# Reading a Binder Interface: A Minibinder on an N-acetyltransferase

The surface to be covered is a loop carrying a phenylalanine, with the end of a helix on one side and a stretch rich in arginine and proline on the other. It belongs to an N-acetyltransferase from Micromonosporaceae, a member of a family of enzymes that move acetyl groups onto amines. The binder is a small helical protein of 94 residues. Every structure and every binding effect described here is computed; none has been measured.

Target sequence: MHRHEEGFELDSDLSRLDLDLVERWLAVESYWAFGRPRAQIERSLANSTVYGLYNDLGFQVGLFRVVTDRATFAWLCDVFIAHDYRGRGLAQWALAQIREDLYELGVYRIILVTQDAHGVYAKAGFTPLTEPEKMMILTTPRIRPPA

Starting binder sequence: SELDEYYRRAAEVAGISEEELKRRMAPYVERNMEEAIKDLREIARRMGLTEEEFLEAARRFHAYYGDLDLSAEEFIALMLKLLAEVAEEVRRAR

Predicted complex (target, then binder):
């Protein structure tokens, strides 16, 4: 657990997560996880290193999910901060703590995808891929209803 | 600015100009999907759908189209179709 000077806490204890709030943030309020089923959300949390951000009253105000083998790779996703807590440097602080935790495990590289938060992650030290064509994707198309 | 420093630093590492890096990044910095979702929730309310009925349409989107890399315009178009389908089902159940 990491403690901020203003009383915020960053904690990877899954039992502290407000799952109803996380579902609302991901399935209803996020574009990247829009409509994600509750069971899928819970399974993703159980199979990741997940940080909750808590205010000085103990209420959850943020979420950071790290898909990692804790040895060689880290993928940062499902980053959400409650609207009233944005623009205060909390994301940068939390990402610095997460980077430090991963560094102690020997994980020196964190990858993420963002559509609209490049400035936030730049402040945390992320840079764009200079050779994005080296990234490859395989997608299995989902079965869709007839037109 | 911090974004300018981001591009400058990344360009130095890559050995390319800042202009070239900005061109490579341009497709990735536009579109606000959060605003699209907010608009769709308001549309659903005006259609008389409950929050649970809106979430059902969202689940259908996830199940059928969640693998697609959509613009906000494409996302809105698909969701309007799904909302209309859910609304018709609600109407028939009356």
């Amino acid at each position: 657990m990491h403690r901020h000077e203003e009383g915020f806490e960053l904690d990877s204890d899954l039992s502290r997560l407000d799952l109803d709030l996380v579902e609302r943030w991901l399935a209803v309020e996020s574009y990247w996880a829009f409509g994600r089923p509750r069971a899928q959300i819970e399974r993703s949390l159980a199979n990741s290193t997940v940080y909750g951000l808590y205010n000085d009253l103990g209420f959850q105000v943020g979420l950071f999910r790290v898909v990692t083998d804790r040895a060689t790779f880290a993928w940062l996703c499902d980053v959400f901060i409650a609207h009233d807590y944005r623009g205060r440097g909390l994301a940068q602080w939390a990402l610095a703590q997460i980077r430090e935790d991963l560094y102690e495990l020997g994980v020196y590289r964190i990858i993420l995808v963002t559509q609209d938060a490049h400035g936030v992650y730049a402040k945390a030290g992320f840079t764009p891929l200079t050779e994005p064509e080296k990234m490859m994707i395989l997608t299995t198309p989902r079965i869709r209803p007839p037109a | 600015s911090e974004l300018d420093e981001y591009y400058r630093r990344a360009a130095e590492v890559a050995g390319i100009s800042e202009e070239e890096l900005k061109r490579r990044m341009a497709p990735y910095v536009e579109r606000n999907m959060e605003e699209a979702i907010k608009d769709l929730r308001e549309i659903a309310r005006r259609m008389g759908l409950t929050e649970e009925e809106f979430l059902e349409a969202a689940r259908r989107f996830h199940a059928y189209y969640g693998d697609l890399d959509l613009s906000a315009e494409e996302f809105i178009a698909l969701m309007l179709k799904l909302l209309a389908e859910v609304a018709e089902e609600v109407r028939r159940a009356r």

On the target, F34 sits near the middle of the site. Around it lie V28 and E29 at the helix end, S30 and Y31 in the loop, and G35, R36 and P37 just beyond. R142, R144 and P145 form another edge, and R86 adds a positive charge.

In the starting model, binder residues I37, F54, A58, F61, F75 and M79 all contact F34. Binder E34 pairs with R86, H62 reaches the G35 to P37 stretch, and Y64 and D67 meet the arginine edge. Helix 1 and helix 2 touch a separate patch around P128.

Each variant is built on the baseline, meaning the best design so far by prediction. The starting design is the first baseline.

## 1. M25->F and Y64->V

This variant swaps M25->F on helix 2 and Y64->V on helix 4. Put simply, the pair is predicted to make this binder stick to the target less tightly. In the baseline, M25 packs against target P128, while Y64 lies against R144 and P145 and its backbone hydrogen-bonds to R144. The model finds no dependable placement for the variant, so its new contacts cannot be read. One possible reason is that valine is too small to replace tyrosine's broad ring. The baseline stays.

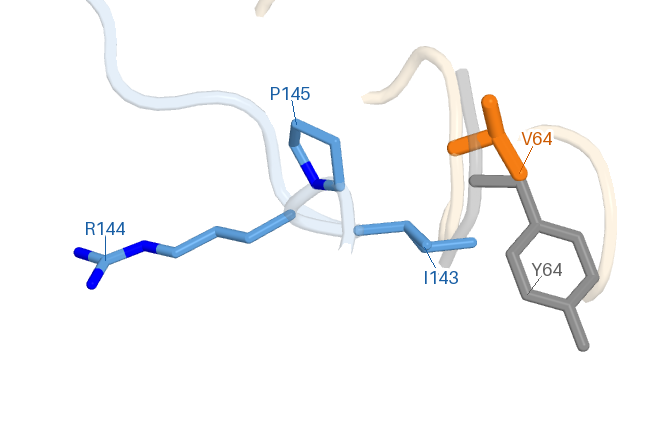
Close-up of Y64->V, with the old side chain in gray, the new one in orange and target residues I143, R144 and P145 in blue. Throughout, dashed lines are the polar contacts of just the one model drawn; some don't hold up in repeat predictions, and the text doesn't count them.

## 2. E30->W, L55->R and M79->S

Three swaps arrive together: E30->W in a loop, L55->R on helix 4 and M79->S on helix 5. In terms of binding, the set is predicted to be a large improvement over the running best. R55 now packs on target V28, which L55 only grazed. S79 gives up most of M79's contact with F34, and W30 makes no lasting contact. The whole binder also shifts: the backbones of M33 and G66 gain hydrogen bonds to D116 and R142, while Y64 loses its backbone bond to R144. With so much moving at once, the contacts don't show which swap matters. All three carry forward into the new baseline.

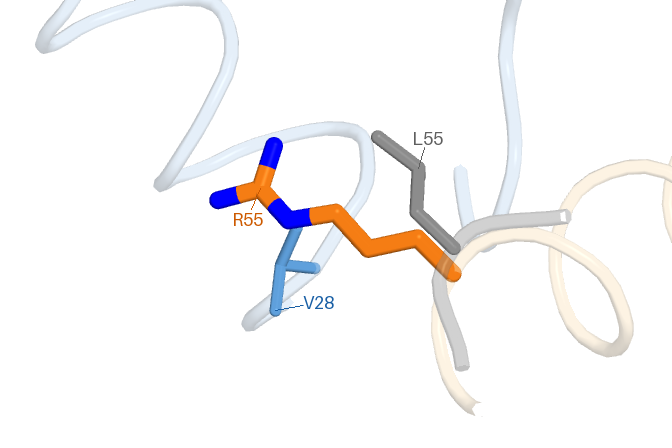
Close-up of L55->R, with target residue V28.

## 3. N32->K and A58->L

Here N32->K falls in a loop and A58->L on helix 4. The outcome of the pair is a large predicted loss of binding to the target. K32 stays at the fringe of target D116, as N32 did. L58 touches more than A58: V28 and G35 as well as F34. Meanwhile the neighboring F54 loses its own packing on F34. A likely reading is that the bulkier leucine takes up room F54 needs. The baseline is unchanged.

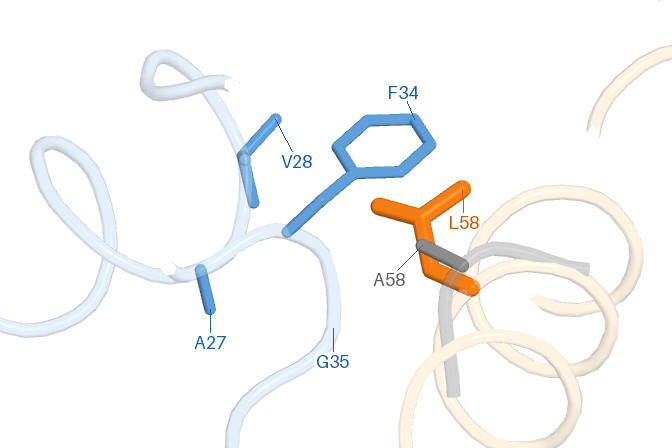
Close-up of A58->L, with target residues A27, V28, F34 and G35.

## 4. R31->Y and A58->W

This variant swaps R31->Y in a loop and A58->W on helix 4. Under these two swaps, predicted affinity for the target goes down sharply. In the baseline, R31 just reaches D116 and A58 packs on F34. No trustworthy placement emerges for the variant, so neither new side chain can be assigned a contact. Tryptophan is far larger than alanine, and crowding against F34 is a plausible cause, though R31->Y may contribute. The baseline stays.

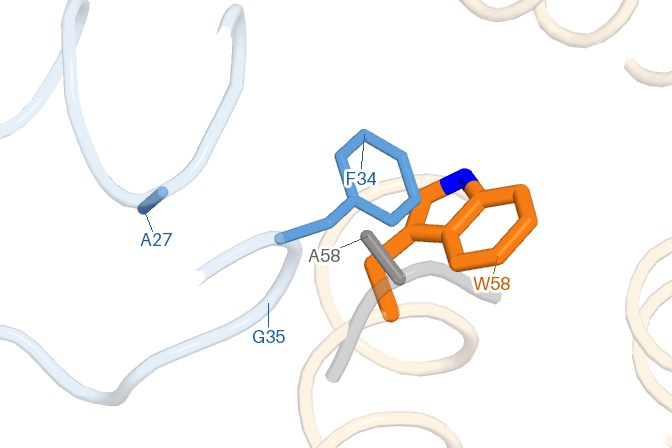
Close-up of A58->W, with target residues A27, F34 and G35.

## 5. F61->Y and L68->Y

Two tyrosines come in, F61->Y on helix 4 and L68->Y in the loop after it. Put simply, the pair is predicted to make this binder stick to the target about as well as before. Y61 keeps the packing on F34, and Y68 turns a glancing touch on T139 into real packing. Elsewhere, binder E34 now sits near target E29, two negative charges together. That may offset the added contact. With no predicted gain, neither swap is kept.

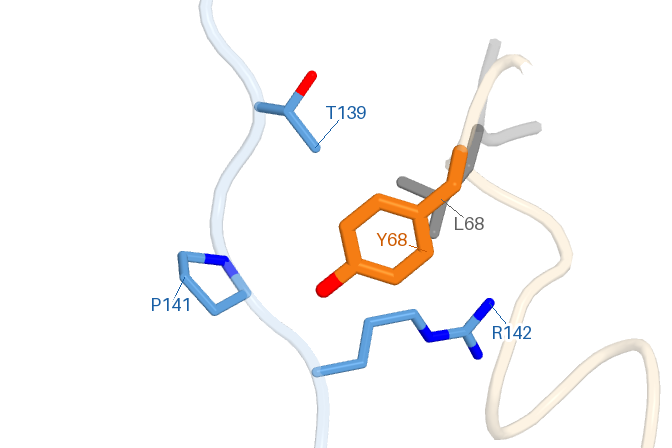
Close-up of L68->Y, with target residues T139, P141 and R142.

## 6. R31->Q and H62->N

The swaps are R31->Q in a loop and H62->N on helix 4. In terms of binding, the pair is predicted to be an improvement over the running best. H62 packs on G35, R36 and P37 and hydrogen-bonds to Q40. N62 keeps only the G35 packing, but its side chain hydrogen-bonds to the backbone of F34, and its own backbone still bonds to R142. Q31 loses R31's faint touch on D116. Perhaps a small polar side chain suits this spot, although the two swaps are not separated. Both join the baseline.

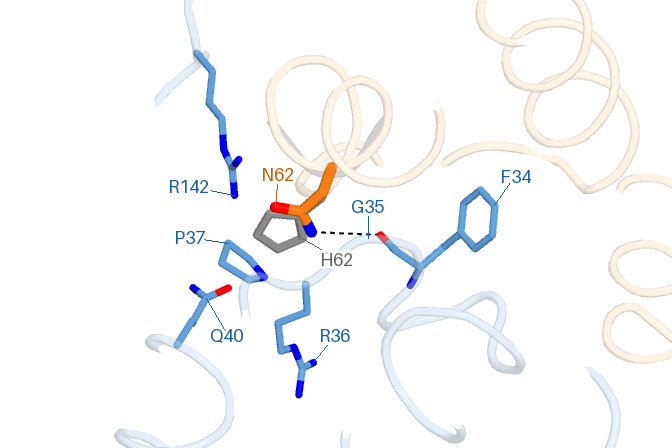
Close-up of H62->N, with target residues F34, G35, R36, P37, Q40 and R142.

## 7. F61->I and Y64->F

Both swaps, F61->I and Y64->F, lie on helix 4. The outcome of the pair is a large predicted loss of binding to the target. In the baseline, F61 packs on F34 and Y64 on P145. The variant's placement is too uncertain to show what replaces those contacts. Isoleucine is greasy but not aromatic, so it may be a poorer partner for F34; Y64->F could equally share the blame. The baseline stays.

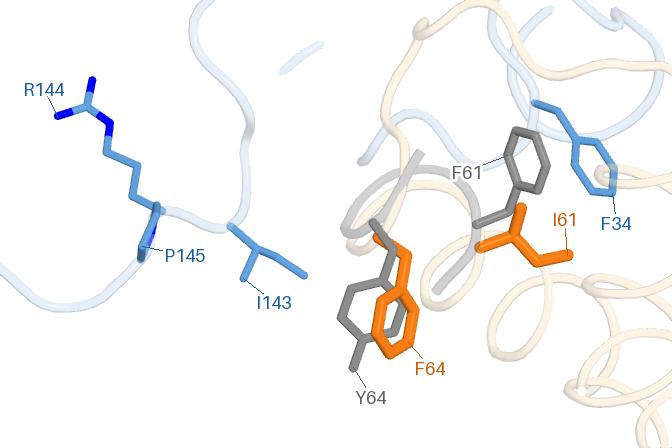
Close-up of Y64->F and F61->I, with target residues F34, I143, R144 and P145.

## 8. E34->L and I37->F

Helix 3 takes both swaps, E34->L and I37->F. Under them, predicted affinity for the target goes down by a large margin. E34 forms a salt bridge with R86, hydrogen-bonds to H83 and packs on F80; L34 keeps only packing on H83. F37 holds on to E29, S30 and F34 and adds V28, but drops Y31. The plainest inference is that an uncharged leucine cannot answer the positive charge of R86. The baseline is unchanged.

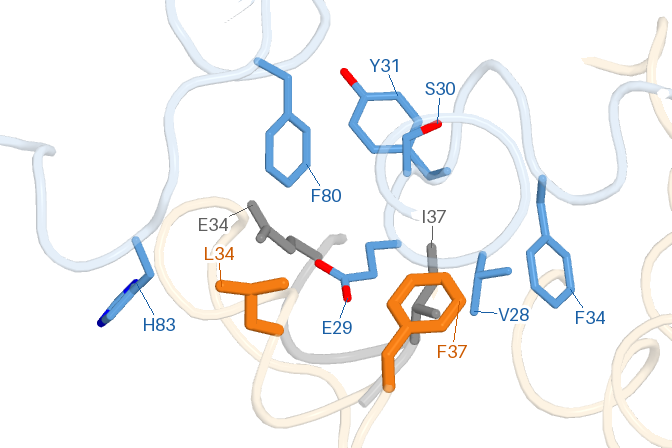
Close-up of I37->F and E34->L, with target residues V28, E29, S30, Y31, F34, F80 and H83.

## 9. M33->Q, E35->S and F75->W

This variant swaps M33->Q and E35->S on helix 3 and F75->W on helix 5. Put simply, the set is predicted to make this binder stick to the target less tightly. W75 packs on Y31 and F34 just as F75 does, and position 35 has no lasting contact before or after. Q33 still packs on Y31, but the backbone bond from this position to D116 is gone. I37 also leaves Y31, while L40 picks up F34. The lost backbone bond may matter, but nothing here isolates it. The baseline stays.

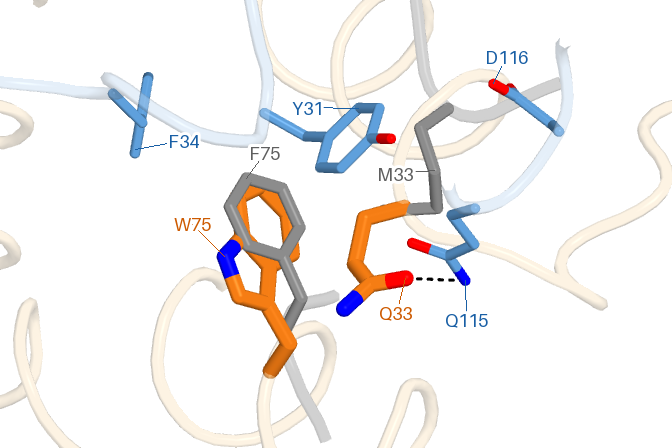
Close-up of M33->Q and F75->W, with target residues Y31, F34, Q115 and D116.

## 10. E34->Q and K38->N

Helix 3 changes again, through E34->Q and K38->N. In terms of binding, the pair is predicted to be a large step backward from the running best. Q34 gains a side-chain hydrogen bond to the backbone of E29, but the contacts with R86, H83 and F80 disappear. N38 loses K38's faint touch on H83, and I37 no longer packs on Y31. Glutamine is close to glutamate in size but carries no charge, so the missing salt bridge is a reasonable suspect. The baseline is unchanged.

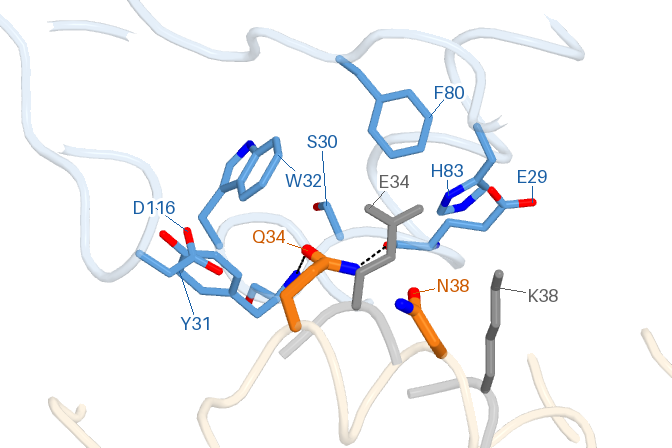
Close-up of E34->Q and K38->N, with target residues E29, S30, Y31, W32, F80, H83 and D116.

## 11. L68->R and F75->H

The swaps are L68->R in a loop and F75->H on helix 5. The outcome of the pair is a predicted loss of binding to the target. R68 packs on target R144, and H75 keeps F34 but trades its packing on Y31 for a side-chain hydrogen bond to that residue's backbone. Binder R55 gains a salt bridge with E23, while I37 loses S30. Pressing one arginine against another sets like charges together, which may cost more than the new contacts return. The baseline stays.

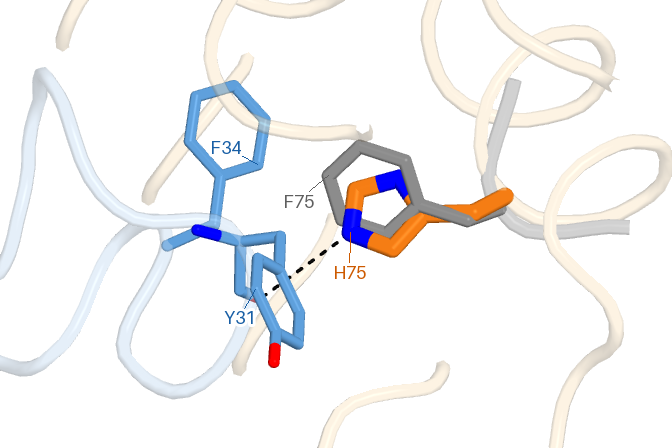
Close-up of F75->H, with target residues Y31 and F34.

## 12. E35->Y and F75->E

Here E35->Y sits on helix 3 and F75->E on helix 5. Under these swaps, predicted affinity for the target goes down a great deal. E35 has no lasting contact in the baseline, whereas F75 packs on both Y31 and F34. The model cannot place the variant reliably, so the new contacts stay unknown. A charged glutamate is a poor match for two aromatic neighbors, which makes F75->E a plausible culprit but not a proven one. The baseline is unchanged.

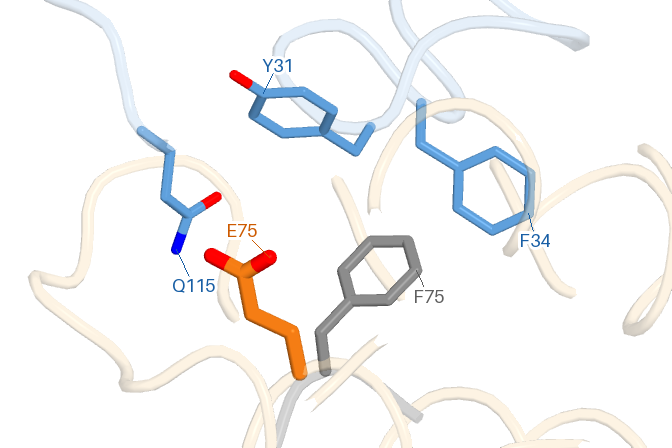
Close-up of F75->E, with target residues Y31, F34 and Q115.

## 13. R59->K and L68->G

This variant swaps R59->K on helix 4 and L68->G in a loop. Put simply, the pair is predicted to make this binder stick to the target much less tightly. K59 grazes G35 as R59 did. G68 has no side chain to reach R144 and only skims W32. Binder D67 even gains a salt bridge with R36. Glycine's flexibility might loosen the loop, but the listed contacts don't account for so large a drop. The baseline stays.

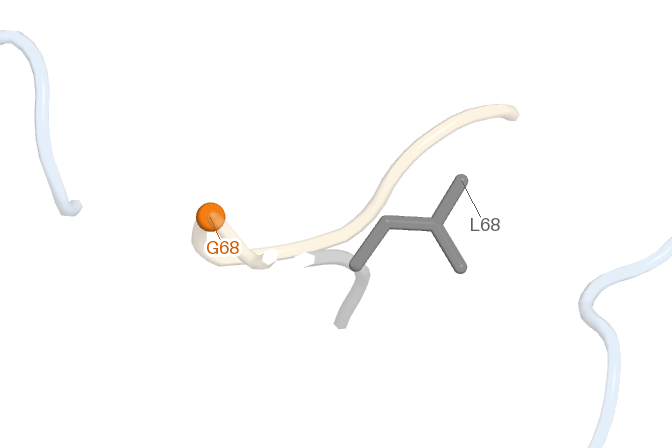
Close-up of L68->G, with the old binder laid onto the new pose; no target residue is close enough to be drawn.

## 14. F54->W and Y64->F

Helix 4 receives both swaps, F54->W and Y64->F. In terms of binding, the pair is predicted to be a large step backward from the running best. Yet W54 still packs on F34, and F64 keeps P145 and adds R144. Phenylalanine lacks tyrosine's hydroxyl and tryptophan is bulkier than phenylalanine, but the contacts don't reveal why either should hurt this much. The baseline is unchanged.

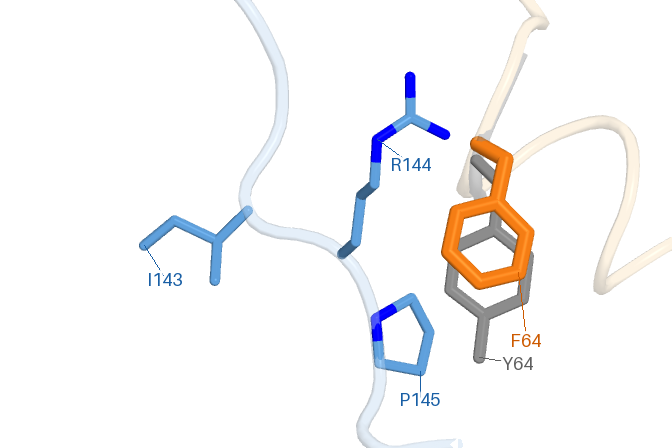
Close-up of Y64->F, with target residues I143, R144 and P145.

## 15. N62->Y, L68->W and S79->L

The swaps are N62->Y on helix 4, L68->W in a loop and S79->L on helix 5. The outcome of the set is a predicted loss of binding to the target. Y62 spreads over F34, G35, R36, P37 and Q40 and hydrogen-bonds to R36 and Q40, but it lacks N62's side-chain bond to the backbone of F34. L79 packs on F34, and W68 finds no stable partner. More contacts do not bring a better prediction here; the bulk added at three positions may be hard to accommodate. The baseline stays.

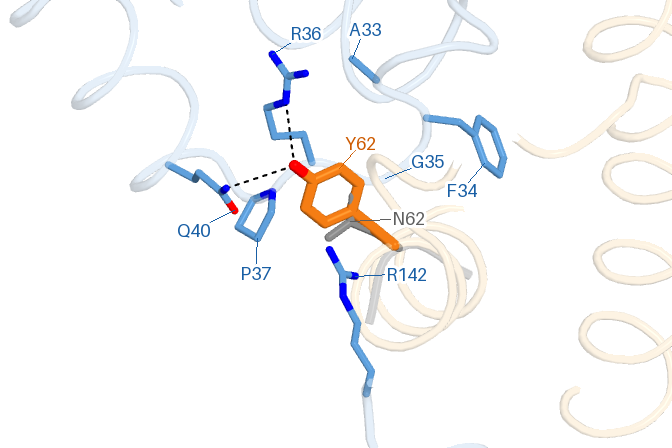
Close-up of N62->Y, with target residues A33, F34, G35, R36, P37, Q40 and R142.

## 16. N62->K and A72->P

This variant swaps N62->K on helix 4 and A72->P on helix 5. Under the pair, predicted affinity for the target goes down strongly. K62 keeps the packing on G35 and the backbone bond to R142, but loses the side-chain bond to F34's backbone. P72 still only skims Q115, and I37 lets go of Y31. Lysine brings a positive charge close to R36 and R142, and that repulsion is a likely contributor. The baseline is unchanged.

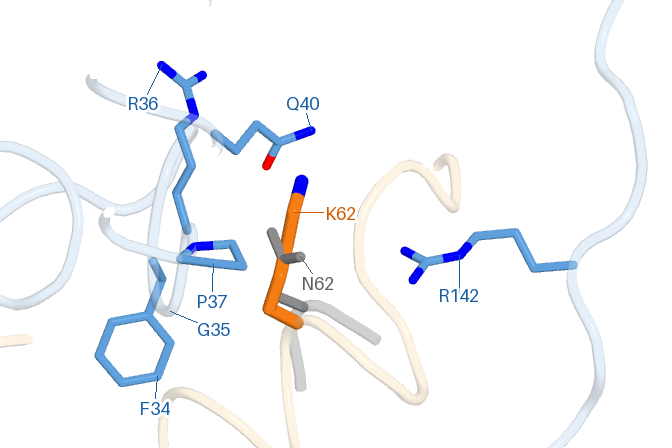
Close-up of N62->K, with target residues F34, G35, R36, P37, Q40 and R142.

## 17. I37->F, R55->I and K81->I

Three swaps fall on three helices: I37->F on helix 3, R55->I on helix 4 and K81->I on helix 5. Put simply, the set is predicted to make this binder stick to the target far less tightly. F37 keeps all of I37's contacts and adds V28, and I55 still packs on V28. I81 loses K81's slight touch on P145 and P146. Two positive charges vanish from the binder, which may matter near an acidic residue such as E23, but the contacts alone don't explain the size of the drop. The baseline stays.

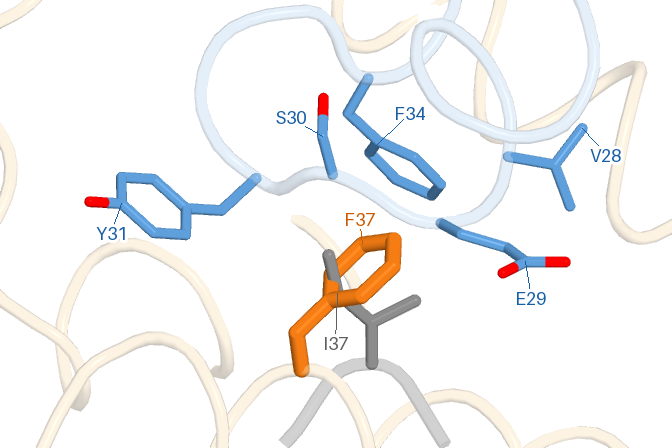
Close-up of I37->F, with target residues V28, E29, S30, Y31 and F34.

## 18. V29->N and D39->V

The swaps are V29->N in a loop and D39->V on helix 3. In terms of binding, the pair is predicted to be a large improvement over the running best. Neither position has a lasting target contact before or after. The change shows up next door: W30 now packs on Y31 and Q115, and Q31's side chain hydrogen-bonds to the backbone of Q115, while M33 loses its backbone bond to D116. An indirect effect on the loop is possible, but the contacts can't establish it. Both swaps carry forward.

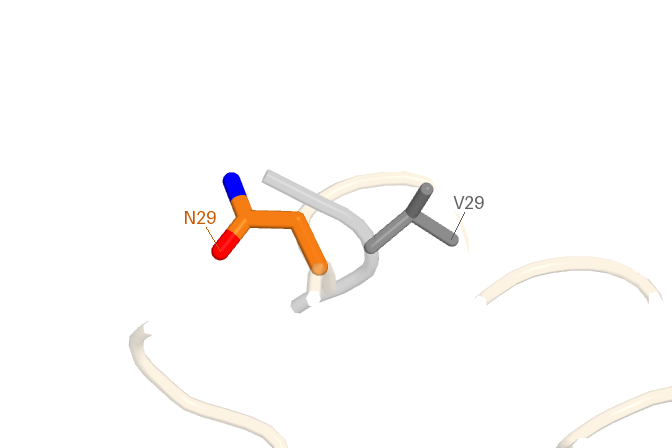
Close-up of V29->N; no target residue is close enough to be drawn.

## The final design

The last variant is also the best overall, with a large predicted improvement over the start. It carries V29->N, E30->W, R31->Q, D39->V, L55->R, H62->N and M79->S. The early patch around P128 no longer features in its modelled interface.

Final binder sequence: SELDEYYRRAAEVAGISEEELKRRMAPYNWQNMEEAIKVLREIARRMGLTEEEFREAARRFNAYYGDLDLSAEEFIALSLKLLAEVAEEVRRAR

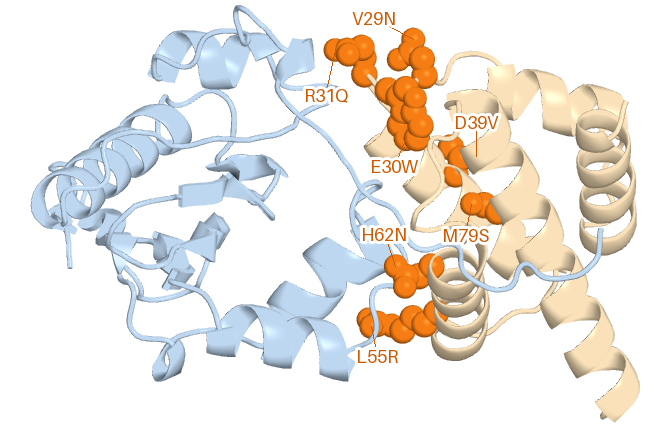
The whole final complex, with the target in pale blue, the binder in pale orange and the side chains that differ from the start as orange spheres.

## What this target wants from a binder

Every variant changes at least two positions, so these lessons are what the predictions favor, not isolated effects.

Around target F34, they favor a snug greasy surface: I37, F54, F61 and F75, with small A58 between them. Larger residues at 58 and phenylalanine at 37 appear only in variants with large predicted losses. At 75, tryptophan, histidine and glutamate all accompany losses, the glutamate variant faring worst. Position 61 seems to accept tyrosine.

Facing R86, keep a negative charge at E34; both uncharged replacements coincide with large predicted losses. Near R36 and R142, a small polar N62 looks best, and lysine is a poor choice. Arginine at 55 fits beside V28, and in the final model it also pairs with E23.

At the R144 and P145 edge, keep Y64, since valine and phenylalanine both sit in weaker variants. L68 is best left alone: tyrosine there is neutral at most, while arginine, glycine and tryptophan accompany losses.

Finally, don't judge a swap by contact count. Y62 touches more of the target and is still predicted to do worse, while the swaps at 29 and 39 touch nothing and come with a large predicted gain.